# A nanobody against a phage tail assembly chaperone

Our target is a phage tail assembly chaperone from Paracoccaceae, or possibly one domain of it: MFNVVTIPKFTRTVKVQVPDGDSHVEQSFKANFQVLSDDKSEGLNWSDIDGIKAFLREAMISADELVDEKNEPVAFSDEIREGLLSLPYVRVALLKTYTLAQVQESVGN

Our starting nanobody, numbered sequentially along the chain: QVQLQESGGGLVQPGGSLRLSCAASGTGFNLLVMGWYRQAPGKERELVASIYGVDRTKYAESVEGRFTISRDNVKNTLYLQMNSLKPEDTAMYYCRDFLWDSWGQGTQVTVSS

Every structure and binding outcome here is a computed prediction, and none is a measurement.

## The binder's CDR2 and CDR3

We begin with R56K in CDR2 and L99F in CDR3, which presumably leave the binder inferior to the reference, our name for the best design so far. One swap keeps a positive charge, and the other enlarges a hydrophobic side chain. Neither design settles into a reliable pose on the target, so contacts cannot tell us why. We keep the starting sequence.

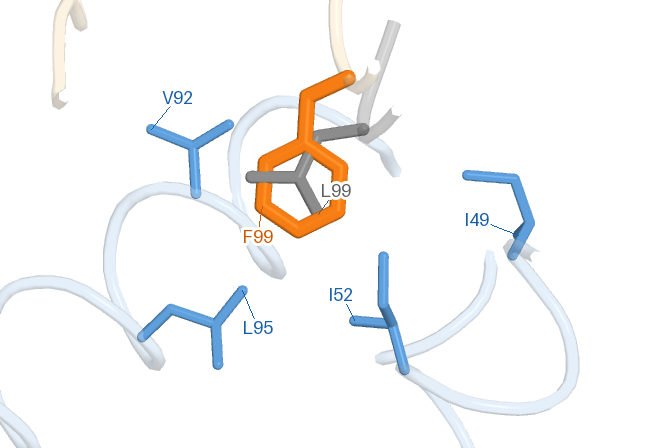
L99F near target I49, I52, V92 and L95, with the old side chain in gray, the new one in orange and target residues in blue. Dashes in these pictures mark polar contacts in a single prediction; the text counts only contacts that most of the models share.

Once K58R is introduced in CDR2, the binder is predicted to hold neither more tightly nor more weakly. Arginine offers the same charge as lysine with more hydrogen-bond donors, but the pose remains uncertain, and the reference stands.

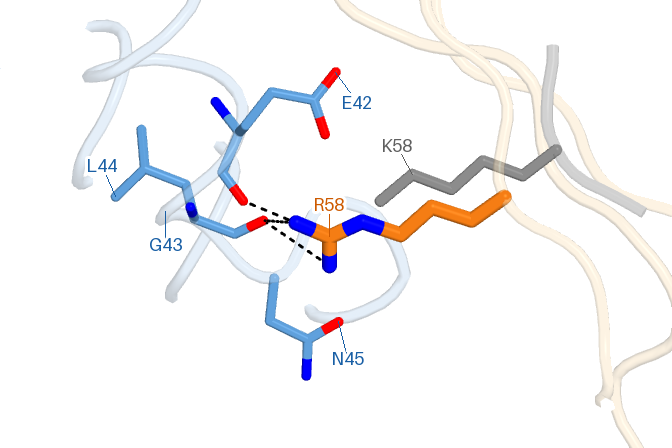
K58R near target E42, G43, L44 and N45.

The next pair, F98N and W100M, is computed to be binding-neutral. Taking both aromatic side chains out of CDR3 is a substantial chemical change, yet we still have no dependable placement from which to interpret it. We leave both swaps behind.

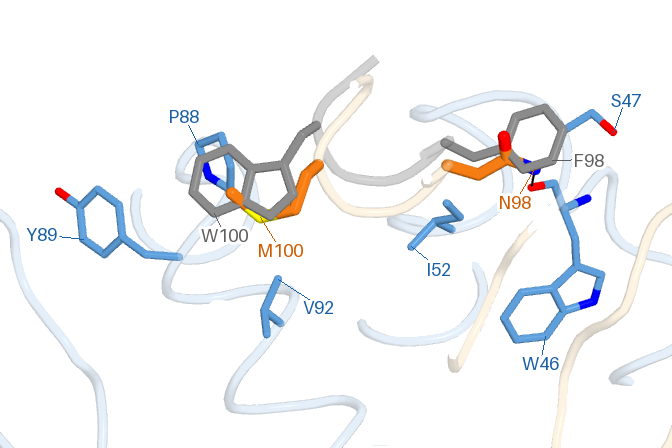
F98N and W100M near target W46, S47, I52, P88, Y89 and V92.

## CDR1 and its neighboring loops

Now set F29V, in CDR1, against the reference: the predicted advantage goes to the variant. We can begin to read an interface, although V29 itself makes no lasting contact with the target. Perhaps the smaller side chain lets the loop take a more suitable shape, but the contacts don't show this. F29V becomes our reference.

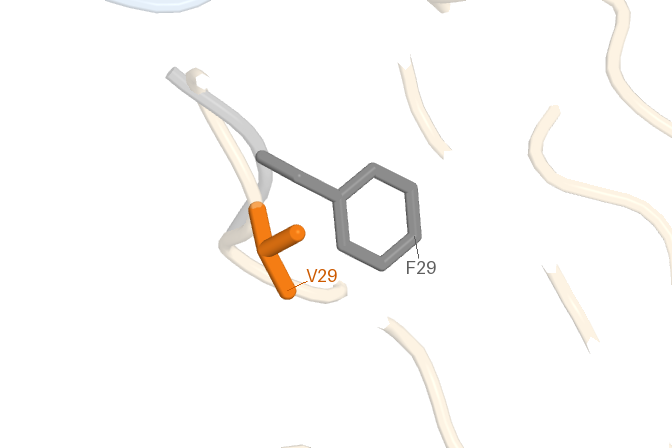
F29V, with no target residue close enough to be drawn.

For the variant with V54S in CDR2 and R96L in CDR3, predicted affinity falls sharply. In the reference, V54 packs against target V103, and R96 just grazes target S47. The swaps make a hydrophobic contact polar and remove a charge, and the pose becomes unreliable. Either could be responsible, and we keep neither.

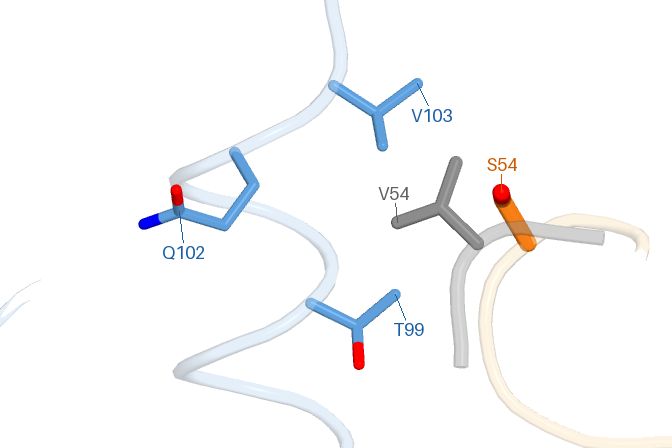
V54S near target T99, Q102 and V103.

If we make G28Y in CDR1, binding is probably compromised. The glycine only brushes target V92, whereas the tyrosine packs against target Q17, H24 and V92 and hydrogen-bonds to H24. That sounds attractive, but look elsewhere: binder V33 leaves target I52, and binder Y52 loses its hydrogen bond to target E42. The new contacts seem to come at the expense of the existing fit, so G28 stays.

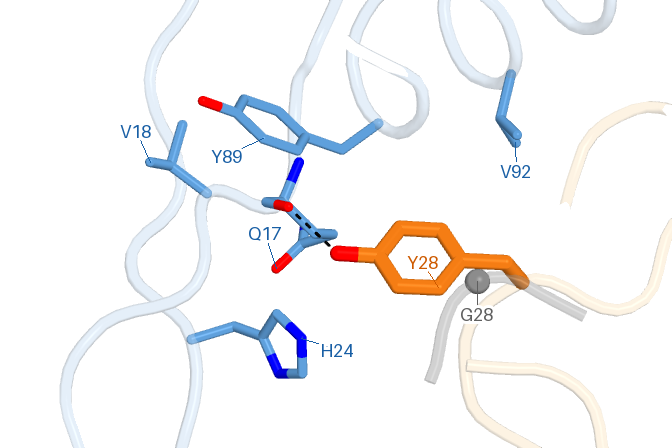
G28Y near target Q17, V18, H24, Y89 and V92.

Together, N30T in CDR1 and W100D in CDR3 presumably make an inferior binder. N30 rests on target V92, and W100 covers target P88, Y89 and V92. After the swaps, there is no trustworthy pose. A carboxylate is a plausible mismatch for that largely nonpolar patch, though we cannot separate its effect from the threonine's. The reference is unchanged.

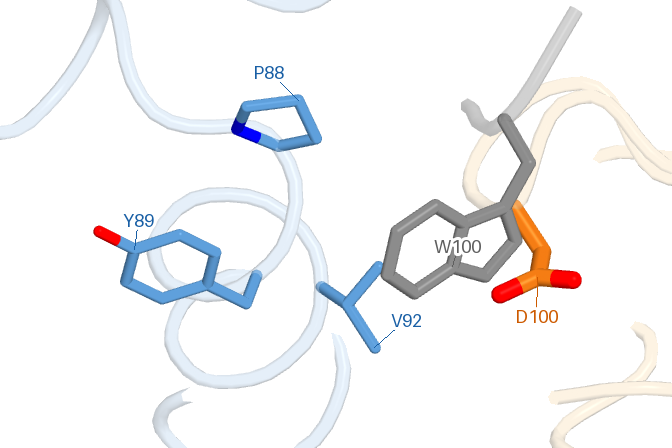
W100D near target P88, Y89 and V92.

## Around target W46 and F55

With G53L in CDR2 and W100L in CDR3, the modelled binder becomes much tighter. G53 makes only glancing contact with target T99, while L53 packs against target W46 and F55. Meanwhile, L100 keeps target V92 but gives up the tryptophan's contacts with P88 and Y89.

It is tempting to credit L53, since leucine supplies a nonpolar surface for those aromatic rings that glycine lacks. But the swaps arrive together, so the gain belongs to the pair. We carry both into the new reference.

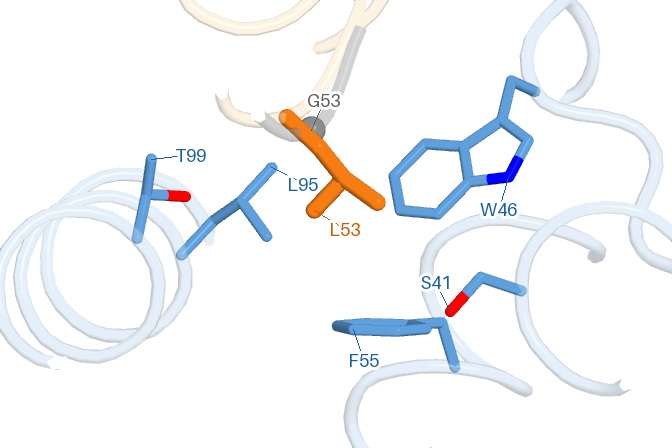
G53L near target S41, W46, F55, L95 and T99.

Y52F, next door in CDR2, is a large predicted loss for binding. The tyrosine packs on target W46 and hydrogen-bonds to target E42. Phenylalanine keeps W46 and reaches target F55, but it has no hydroxyl to make that bond.

The neighbors shift too. Binder R56 gains a hydrogen bond to target S41 and binder K58 meets W46, while binder L53 loses W46 and binder L32 loses target V92. We can infer that the hydroxyl helps position the ring, and with it the surrounding packing. We keep Y52.

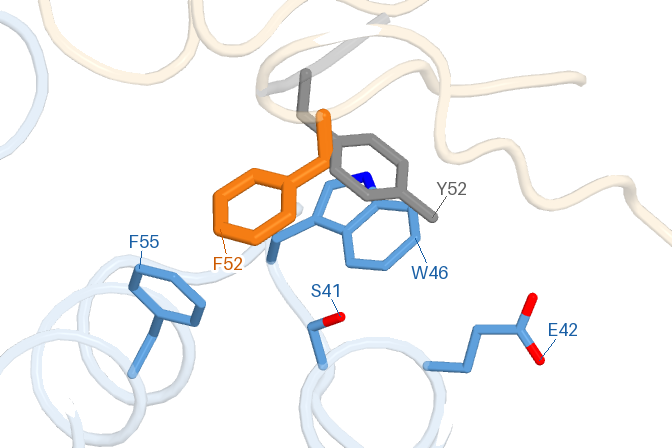
Y52F near target S41, E42, W46 and F55.

Compare L53E in CDR2 plus L99F in CDR3 with the reference, and the computed advantage lies heavily with the reference. L53 sits against target W46 and F55, and L99 against target I52, V92 and L95. The variant has no convincing pose. Putting a charge against aromatic rings is likely costly, and phenylalanine may crowd the other patch, but this round cannot divide the blame. Both leucines stay.

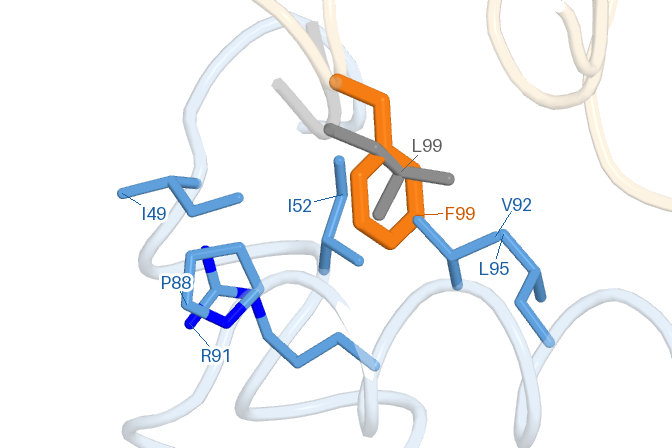
L99F near target I49, I52, P88, R91, V92 and L95.

With T27I and V33W, both in CDR1, expected affinity drops steeply. Position 27 packs on target H24 before and after. W33 retains valine's contacts with target W46 and I52, adds target L95, and hydrogen-bonds to the backbone of W46. Farther off, binder R56 trades its salt bridge with target E42 for a hydrogen bond to target S41. The bulky indole may be nudging the binder out of place, although T27I could contribute. We adopt neither.

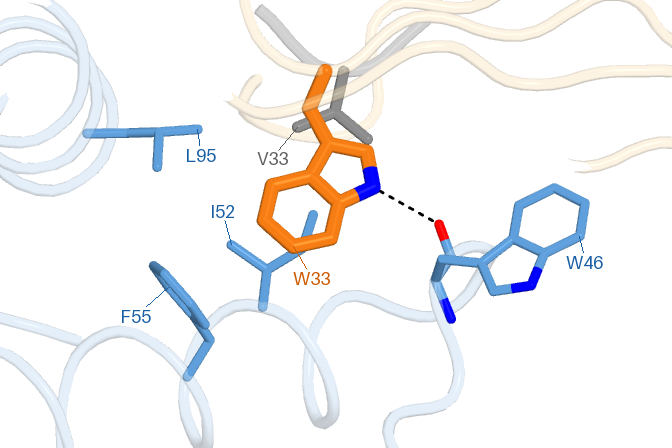
V33W near target W46, I52, F55 and L95.

## The target's helical face and acidic edge

Make L32K in CDR1 and L100F in CDR3, and binding is probably badly compromised. L32 lies along a target helix, against V92, L95 and K96. Lysine barely reaches target L95 and T99, and its charge may be unwelcome near K96.

F100 keeps target V92 and adds P88. Binder R96 and L99 gain hydrogen bonds involving backbone, to target S47 and R91 respectively, while binder R56 loses its salt bridge to target E42. The additions apparently fail to offset the losses, and the reference holds.

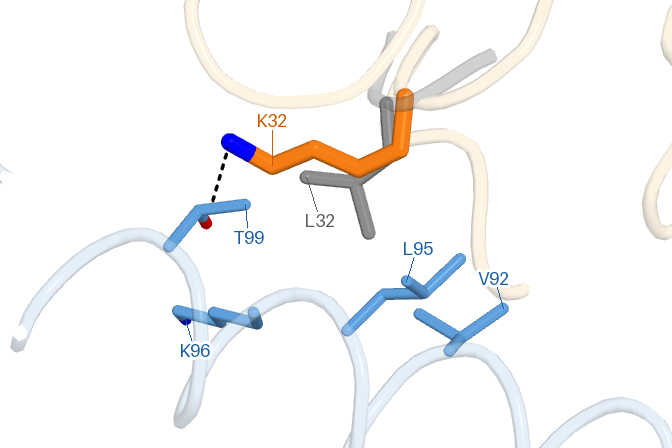
L32K near target V92, L95, K96 and T99.

L53Y in CDR2 with F98L in CDR3 presumably makes the binder far inferior. Y53 keeps target F55 and reaches target Y98, but loses W46. Position 98 packs on target S47 either way. The backbone of binder L99 gains a hydrogen bond to target R91, while binder L32 slips off target V92. Tyrosine may be too long to fit where leucine does, though the second swap leaves that uncertain. We drop the pair.

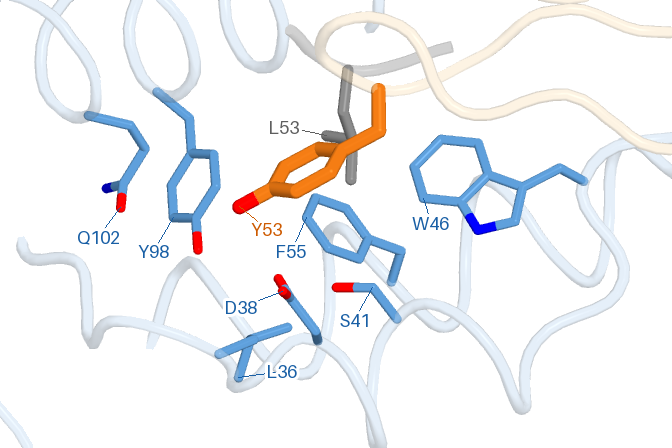
L53Y near target D38, S41, W46, F55, Y98 and Q102.

Once R56Q is introduced in CDR2, predicted binding is about as tight as before. R56 packs on target D38 and forms salt bridges with D38 and E42, whereas glutamine only skims target D38 and S41. Binder K58 now packs on E42 and hydrogen-bonds to the backbone of target L44, which may compensate. Exposed salt bridges also often contribute little, because water competes for the charges. With no gain, we keep R56.

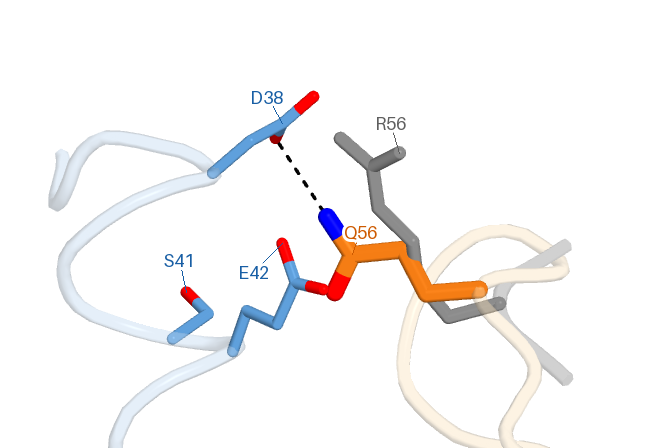
R56Q near target D38, S41 and E42.

R96H with L99F, both in CDR3, is a heavy loss for modelled binding. Histidine gives up arginine's light touch on target S47. F99 keeps leucine's partners, target I52, V92 and L95, and adds R91, while binder K58 gains a hydrogen bond to the backbone of target L44.

These contacts don't explain so large a drop. Every variant we have seen with L99F has fared worse, which suggests a poor fit, but each carried another swap. The reference stays.

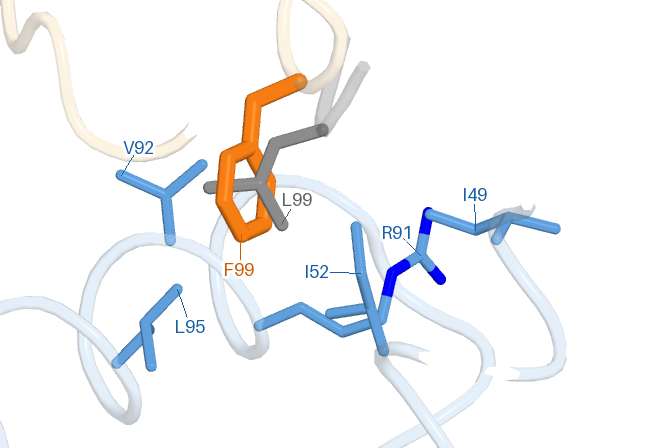
L99F near target I49, I52, R91, V92 and L95.

Between the reference and a variant with L32I in CDR1 and D55E in CDR2, the predicted advantage goes to the reference. Isoleucine keeps target L95 and K96 but loses V92. Position 55 has no stable target contact with either acid. That points tentatively to shape at position 32, since isoleucine is about as hydrophobic as leucine but branches closer to the backbone. We take neither swap.

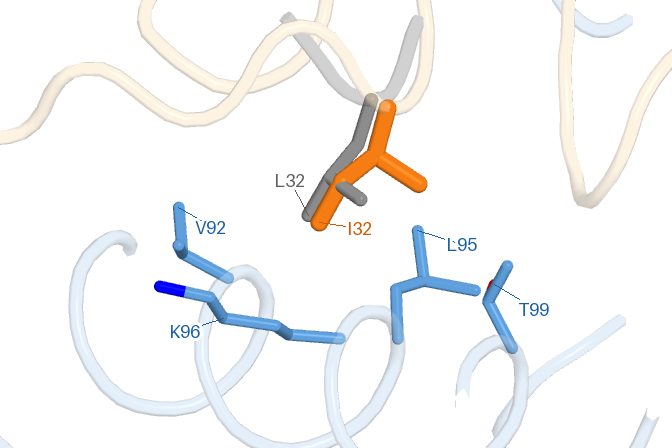
L32I near target V92, L95, K96 and T99.

For L32F in CDR1 with L100F in CDR3, computed affinity falls a long way. F32 packs on target K96 and T99, abandoning V92 and L95, while F100 touches target V92 just as leucine does. Binder V33 also loses target I52, and binder R56 its salt bridge to target E42.

Lysine, isoleucine and phenylalanine at position 32 all lose V92, suggesting that leucine suits this helix particularly well. None is tested alone, however. We keep L32 and L100.

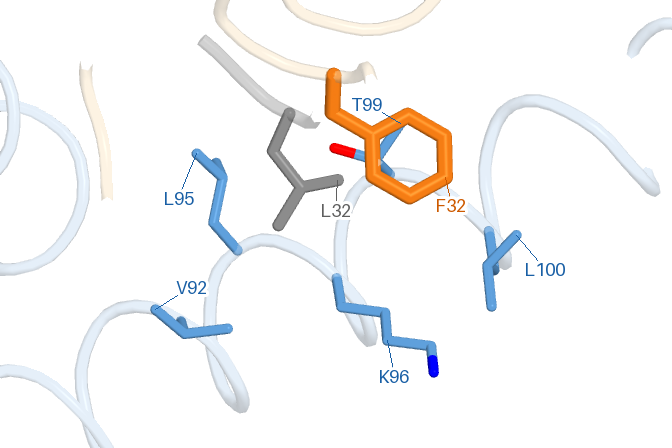
L32F near target V92, L95, K96, T99 and L100.

If we make R56K in CDR2 and F98T in CDR3, binding is probably improved. K56 keeps the salt bridge to target D38, giving up arginine's packing there and its bridge to E42. T98 keeps target S47 and adds target I52, and binder R96 now hydrogen-bonds to the backbone of S47.

A small polar side chain may let CDR3 settle closer to that target loop. R56K also appeared in our losing first round, with a different partner and no reliable pose, so we cannot credit either swap alone. Both go forward.

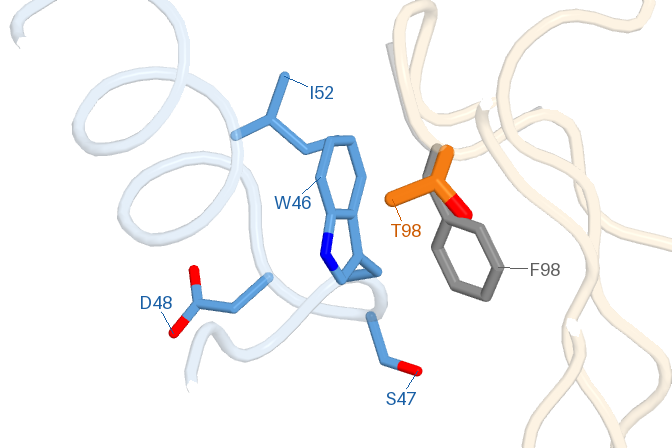
F98T near target W46, S47, D48 and I52.

## The interface as a whole

That variant is our best overall. It carries F29V, G53L, R56K, F98T and W100L, has a confidently modelled interface, and is predicted to bind far better than the starting nanobody.

Its sequence is: QVQLQESGGGLVQPGGSLRLSCAASGTGVNLLVMGWYRQAPGKERELVASIYLVDKTKYAESVEGRFTISRDNVKNTLYLQMNSLKPEDTAMYYCRDTLLDSWGQGTQVTVSS

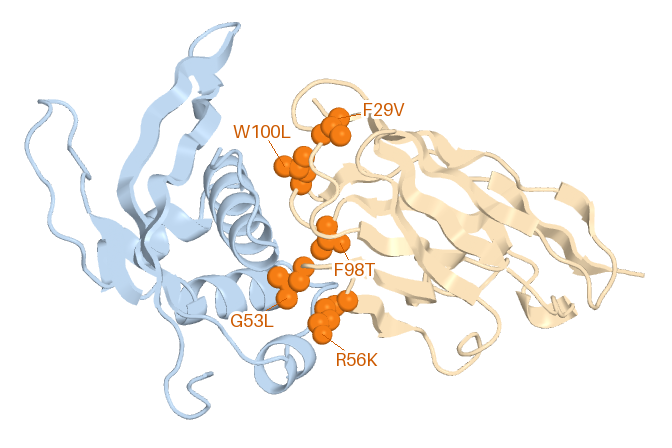
The final complex, with the target in pale blue, the binder in pale orange and side chains that differ from the start as orange spheres.

So what does this target want? The predictions favor medium-sized aliphatic side chains on its hydrophobic surface. Binder L32 lies on target V92, L95 and K96, and binder L99 on target I52, V92 and L95, with binder N30 and L100 also meeting V92. Binder V33 spans target W46 and I52, L53 covers target W46, F55 and Y98, and V54 reaches target V103.

They also favor tyrosine at binder position 52, against target W46, although its hydrogen bond to E42 is not evident in the final model. At the edge, binder T98 fits against target S47 and I52, and binder R96 bonds to the backbone of S47. Binder K56 pairs with target D38, though the tie with glutamine suggests that this charge is dispensable. Away from direct contact, valine is preferred to phenylalanine at binder position 29.

The predictions disfavor removing the binder's Y52 hydroxyl or replacing G28 with tyrosine. With the caution that the evidence comes from paired swaps, they also argue against replacing R96, against charges at binder positions 32, 53 and 100, and against aromatic rings at 32, 33, 53, 99 and 100. Above all, they favor side chains that fit without displacing their neighbors.